Biochemist: The target is a bacterial DUF5655 domain-containing protein, with this sequence: MAQANEVIKDRYEALKAFLLALGDDVQIKELKNYIAFKRIRNFACIEFSPQAGKIYAYIKVNPGSVNIIEGFTRDVRNIGHWGTGDLEITIISDDDIERAKPLLARSYEIN

The starting design is a 69-residue minibinder: GLYAILSPEEQAEYERLKREAERESGVVLDEDDPLVEKFLYMAVQMSEDDPEALREILARAVAYARARQ

The two are predicted to dock like this:
């Protein structure tokens, strides 16, 4: 359990590094239940599920504009979740961070 | 439930947000539905620190309840 939390922490640090690199205007606000990455508005909200081995990224990309991939992306417009965002990205491996990068960048550019 | 773990001040905000959302939408937010309670609980927790997220979660609560009526 402690090792799973360390994997999640390391994976988050990789994700955070990518998000910060999107632009020098990126700000981080750590809230009770999630971490918001923002310009003027939130463009990505990060929620941890260490018991499931997952990181969720909620982004402001229209789910109708993406090819939804079961187990990776989910339309959450009708689902309660922490933070803002219409598209959920599930990250269970470092490969999922690489798969997520184009979507994360798109949310940054739009917001 | 999630309501019971809120402080008295948070419970008052929960009720205020519920009443306001019901008034504005004309939709009943049934607290006995666990998802409605979860939406309102999240709304209270985000209301002070992330107004953008508050607006989104309340809109989702209303949409969910409207679909069930």
């Amino acid at each position: 359990m402690a090792q799973a939390n360390e994997v999640i922490k390391d994976r988050y640090e990789a994700l955070k590094a990518f998000l910060l690199a999107l632009g020098d205007d990126v700000q981080i606000k750590e809230l009770k239940n999630y971490i918001a990455f923002k310009r003027i508005r939130n463009f990505a909200c990060i929620e941890f599920s260490p018991q499931a081995g997952k990181i969720y990224a909620y982004i402001k990309v229209n789910p109708g504009s993406v090819n939804i991939i079961e187990g990776f992306t989910r339309d959450v417009r009708n689902i309660g979740h922490w933070g803002t965002g219409d598209l959920e990205i599930t990250i269970i491996s470092d490969d999922d961070i690489e798969r997520a990068k184009p979507l994360l960048a798109r949310s940054y550019e739009i917001n | 439930g999630l309501y019971a773990i809120l402080s008295p001040e948070e419970q008052a905000e929960y009720e205020r947000l519920k009443r306001e959302a019901e008034r504005e939408s004309g939709v009943v937010l049934d607290e006995d539905d666990p998802l409605v309670e979860k939406f309102l609980y999240m709304a209270v927790q985000m209301s002070e620190d992330d107004p953008e997220a508050l607006r989104e979660i309340l809109a989702r609560a209303v949409a969910y309840a409207r679909a069930r009526q």

Where do they meet?

Structural biologist: Every structure and effect on binding we discuss is a computed prediction, not a measurement. The site is mostly loops, including the target's stretch from R77 to D86, along with its K29, L31, K32, Y34, R41, N42 and K60. The binder meets them with helix 2, helix 3 and the connecting loop. Each trial makes a swap in the reference, meaning the best design so far, and is compared with it.

Biochemist: What does A53G do in helix 3?

Structural biologist: It is expected to hurt. The binder's A53 rests against target G83, and with glycine the complex cannot be modelled reliably. Losing the methyl group may spoil a close fit or loosen the helix. Alanine stays.

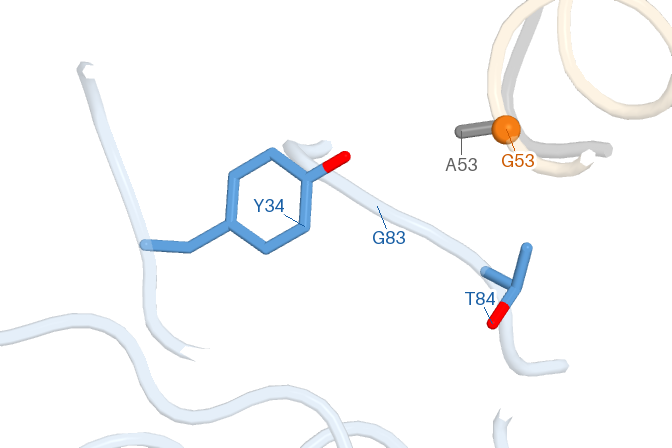
A53G near target Y34, G83 and T84, with the old side chain gray, the new one orange and target residues blue. Each close-up shows one of several predicted models, with close polar atoms joined by dashes; some don't hold up in repeat predictions, and the text doesn't count them.

Biochemist: And M46R, in helix 2?

Structural biologist: That is also expected to hurt. M46 lies against the rings of target Y34 and W82, while the arginine variant has no dependable placement. A charged tip probably suits this snug aromatic spot less than methionine does.

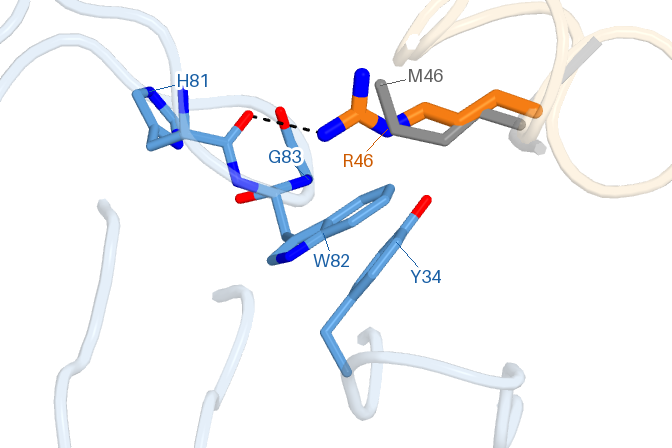
M46R beside target Y34, H81, W82 and G83.

Biochemist: How about I57A, in helix 3?

Structural biologist: No real change is expected, so the reference stands. I57 only grazes target G80 and H81, and alanine makes no consistent contact. Elsewhere, binder K38 gains contact with target G80, including a backbone hydrogen bond, and binder D50 meets target L31, without net benefit. Isoleucine's bulk seems dispensable.

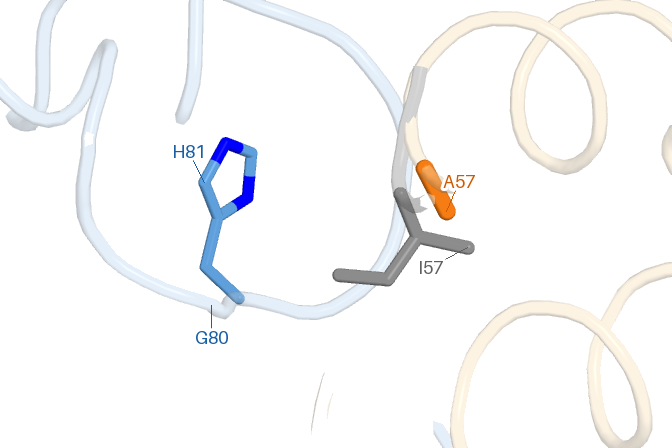
I57A with target G80 and H81.

Biochemist: What happens with D50Q, in the connecting loop?

Structural biologist: The swap is expected to hurt. D50 hydrogen-bonds to target Y34 and N42 and leans on the tyrosine ring. With glutamine, the binder's position becomes uncertain. Those bonds may need aspartate's short reach, its charge or both.

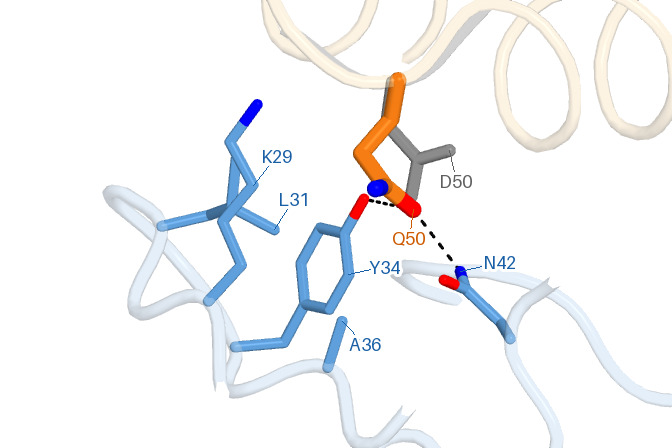
D50Q among target K29, L31, Y34 and N42.

Biochemist: What about M42L, in helix 2?

Structural biologist: This is expected to help, and it becomes the reference. Methionine touches target H81 and W82, and leucine keeps both while adding G80. Its branched shape may fit the loop more closely. Binder K38 also engages target G80, and binder D50 reaches target L31, but those gains accompany I57A too, so they are unlikely to be the whole explanation.

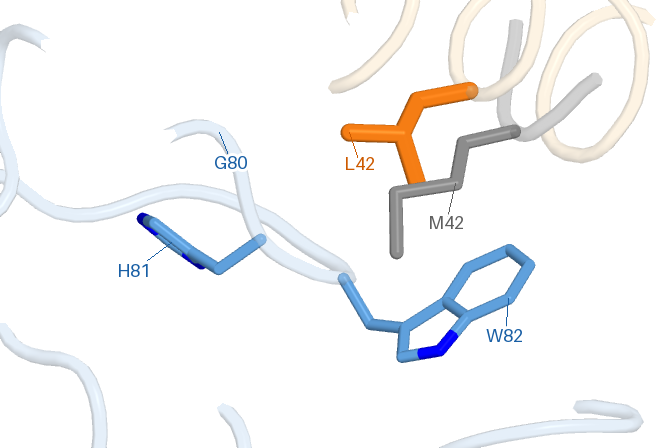
M42L next to target G80, H81 and W82.

Biochemist: With L42 in place, what does M46A do?

Structural biologist: Alanine is expected to hurt. In this reference, M46 nestles against target Y34, W82 and G83. Alanine holds none of those contacts, and binder D50 stops leaning on target Y34. The shorter side chain probably leaves a gap.

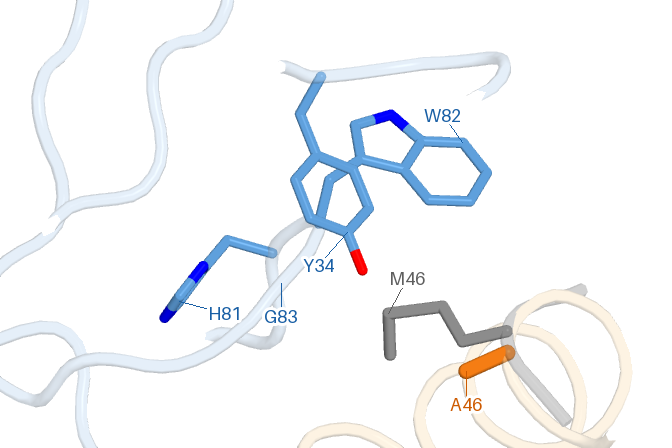
M46A with target Y34, H81, W82 and G83.

Biochemist: And K38I, earlier in helix 2?

Structural biologist: It is expected to hurt badly. K38 lies along target G80 and hydrogen-bonds to the backbone of target I79 and G80. Isoleucine's side chain cannot donate such bonds to carbonyl oxygens. That is a plausible cause, though the variant's placement is too uncertain to confirm it.

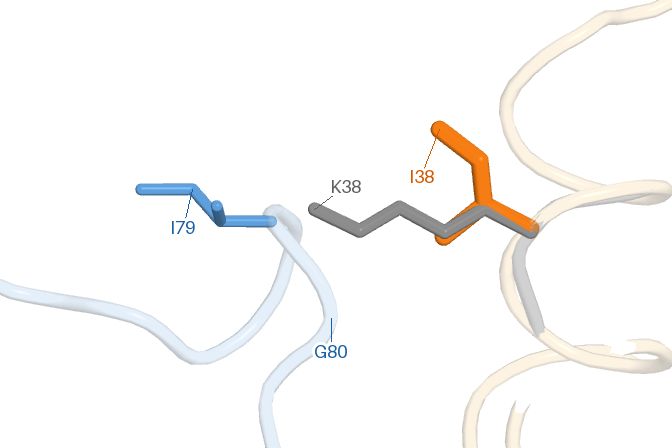
K38I, overlaid on the earlier design's pose, near target I79 and G80.

Biochemist: Next door, how does F39G fare?

Structural biologist: This too is expected to hurt a great deal. The F39 ring covers target G80, whose lack of a side chain leaves the backbone accessible. The new glycine makes no lasting contact, and binder K38 no longer rests against G80. Lost surface and a floppier helix could both contribute.

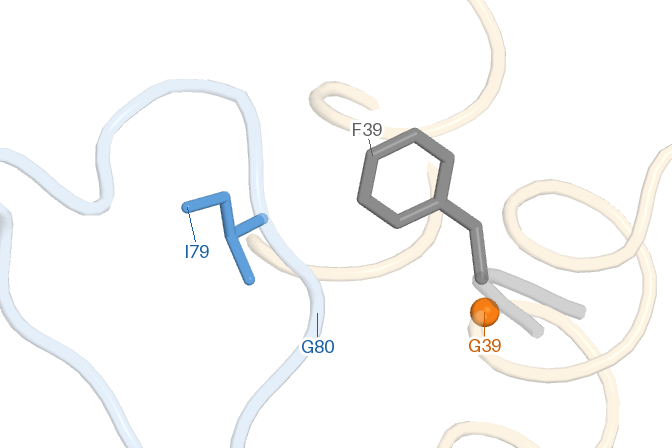
F39G beside target I79 and G80.

Biochemist: What does the M46L trial give?

Structural biologist: Leucine is expected to hurt severely. Methionine's fit against target Y34, W82 and G83 gives way to a complex with no trustworthy arrangement. Both residues are hydrophobic and similar in size, which suggests that shape matters. The same exchange that suits binder position 42 does not transfer here.

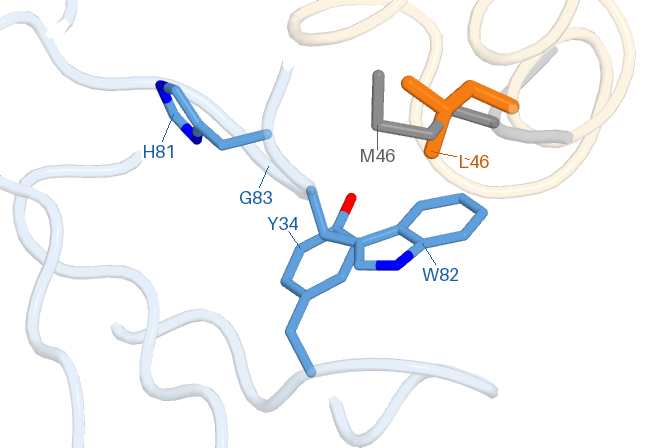
M46L among target Y34, H81, W82 and G83.

Biochemist: How about R60K, in helix 3?

Structural biologist: It is expected to make little difference, and arginine stays. In this reference, R60 touches target R77, hydrogen-bonds to the backbone of V76 and G85, and forms a salt bridge with D86. Lysine keeps the target's V76 and R77, loses G85 and D86, and bonds to H81. Either long, positive side chain seems able to find partners.

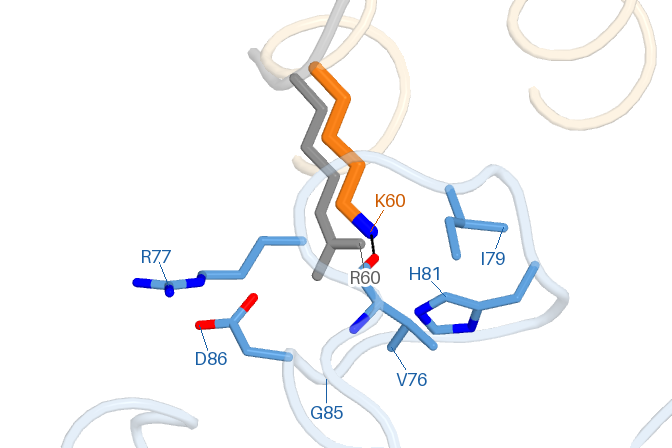
R60K near target V76, R77, H81, G85 and D86.

Biochemist: And Q45M, in helix 2?

Structural biologist: Methionine is expected to help, so it joins L42 in the reference. Q45 hydrogen-bonds to target K32 in the starting design, but by this trial it only sits against target W82. Methionine has that same partner, so the contacts alone don't explain the gain. A nonpolar side chain may simply suit the indole ring better than an amide.

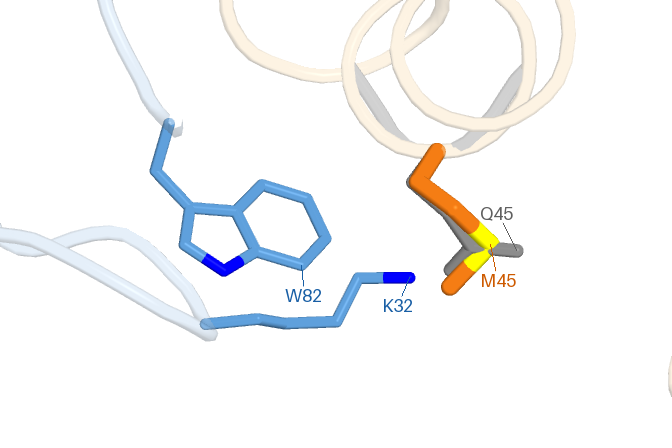
Q45M with target K32 and W82.

Biochemist: Back in helix 3, what does I57N do?

Structural biologist: Asparagine is expected to hurt greatly. I57 just brushes target G80, yet the variant cannot be placed with any certainty. Since alanine is tolerated, lost bulk is an unlikely cause. A polar amide may be costly in a sheltered spot, or asparagine may destabilize the helix.

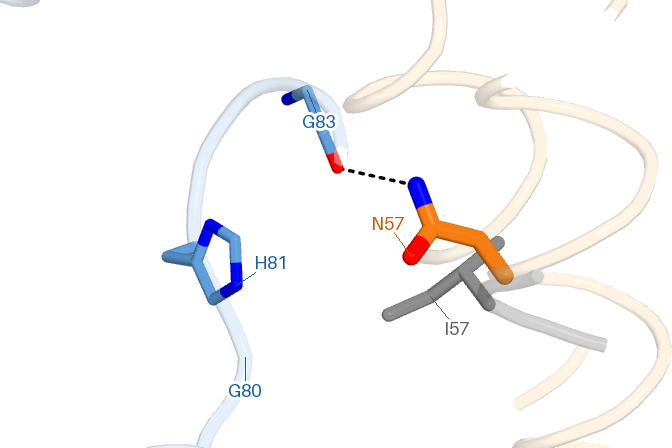
I57N near target G80, H81 and G83.

Biochemist: What about M46I?

Structural biologist: That swap is expected to hurt sharply. Isoleucine retains target W82 but loses methionine's contacts with Y34 and G83. Taken with arginine, alanine and leucine, this suggests a need for a side chain that is long, unbranched and nonpolar all at once.

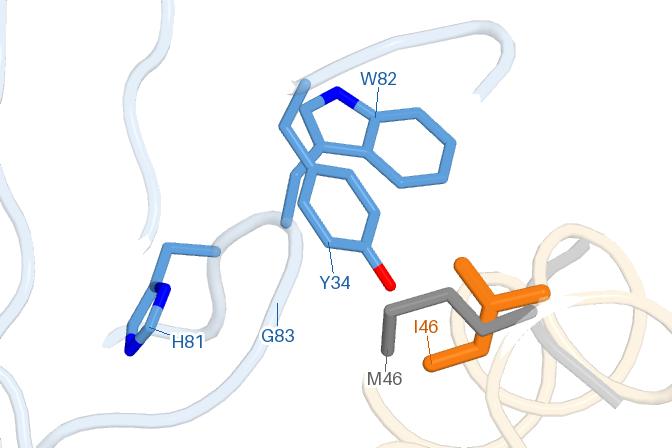
M46I beside target Y34, H81, W82 and G83.

Biochemist: How does D49E fare, at the end of helix 2?

Structural biologist: It is expected to help and is carried into the reference. D49 touches target L31 and hydrogen-bonds through its own backbone to target K29. Glutamate preserves both and adds a bond to the backbone of target K32. The charge is unchanged, so the extra reach probably accounts for the gain.

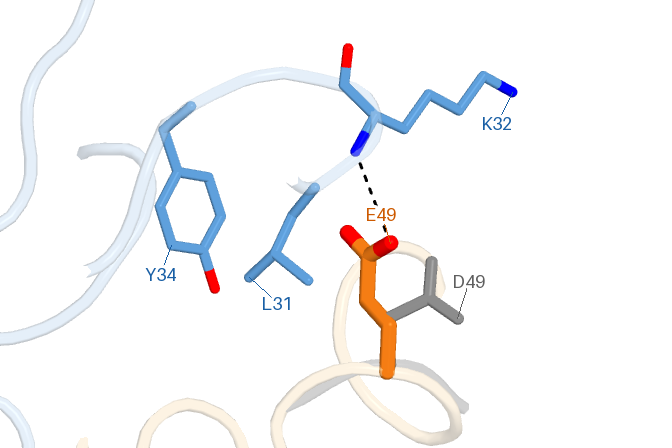
D49E next to target L31, K32 and Y34.

Biochemist: And E52M, in helix 3?

Structural biologist: Here methionine is expected to hurt heavily. E52 fits against target R41, N42 and T84, hydrogen-bonds to the N42 backbone and forms a salt bridge with target K60. Methionine trades all that for contact with target I40. Binder A53 also leaves target G83. Binder E56 loses its bond to target G85, moves away from the like-charged D86 and pairs with target K60, which apparently cannot compensate. E52 may hold this end of the helix in place.

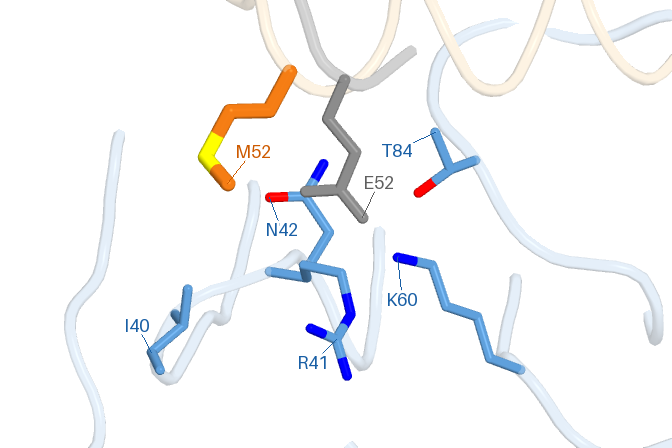
E52M among target I40, R41, N42, K60 and T84.

Biochemist: What does R60K do on the current reference?

Structural biologist: Again the expected effect is neutral, and arginine remains. R60 now lies against target R77 and pairs with target D86. Lysine keeps the salt bridge and exchanges the R77 contact for a hydrogen bond to the target's G85 backbone. The exact partners seem negotiable.

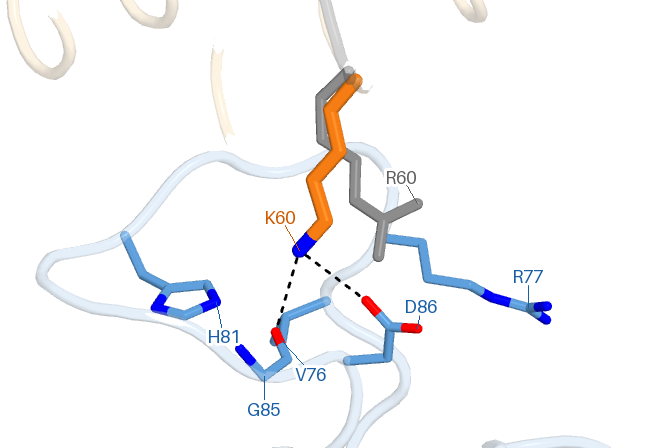
R60K with target V76, R77, H81, G85 and D86.

Biochemist: Which design comes out best overall?

Structural biologist: The one carrying M42L/Q45M/D49E. Together these swaps are expected to help greatly relative to the start, and the interface is modelled with confidence. Its sequence is: GLYAILSPEEQAEYERLKREAERESGVVLDEDDPLVEKFLYLAVMMSEEDPEALREILARAVAYARARQ

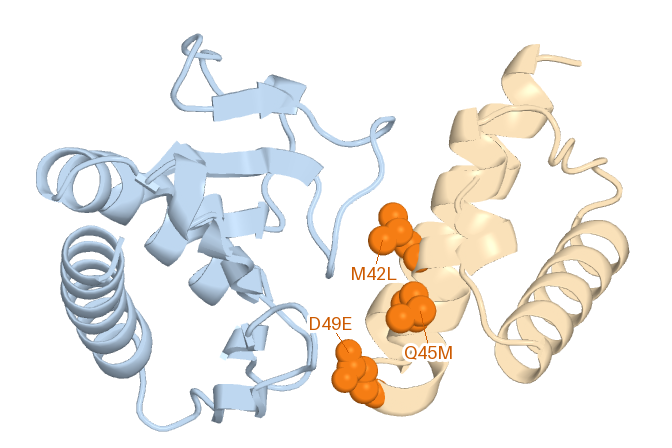
The whole final complex, with the target pale blue, the binder pale orange and the side chains changed by M42L/Q45M/D49E as orange spheres.

Biochemist: So what does this target want from a binder?

Structural biologist: The predictions favor a nonpolar face on helix 2 covering the target's loop from G80 to G83. That means F39 over target G80, with L42, M45 and M46 around target W82. Shape appears to matter, with leucine preferred at binder position 42 and methionine at 46, where it also reaches target Y34.

Around that face, they favor polar side chains of suitable reach. Binder K38 serves the target's I79 and G80 backbone, E49 the target's K32 backbone, D50 the target's Y34 and N42, and E52 the target's N42 and K60. On helix 3, alanine suits position 53, isoleucine or alanine serves at 57, and arginine or lysine at 60.

They argue against glycine at binder positions 39 and 53, a shortened, branched or positively charged replacement at 46, glutamine at 50 and asparagine at 57. They also discourage trading the charged anchors K38 and E52 for hydrophobic side chains.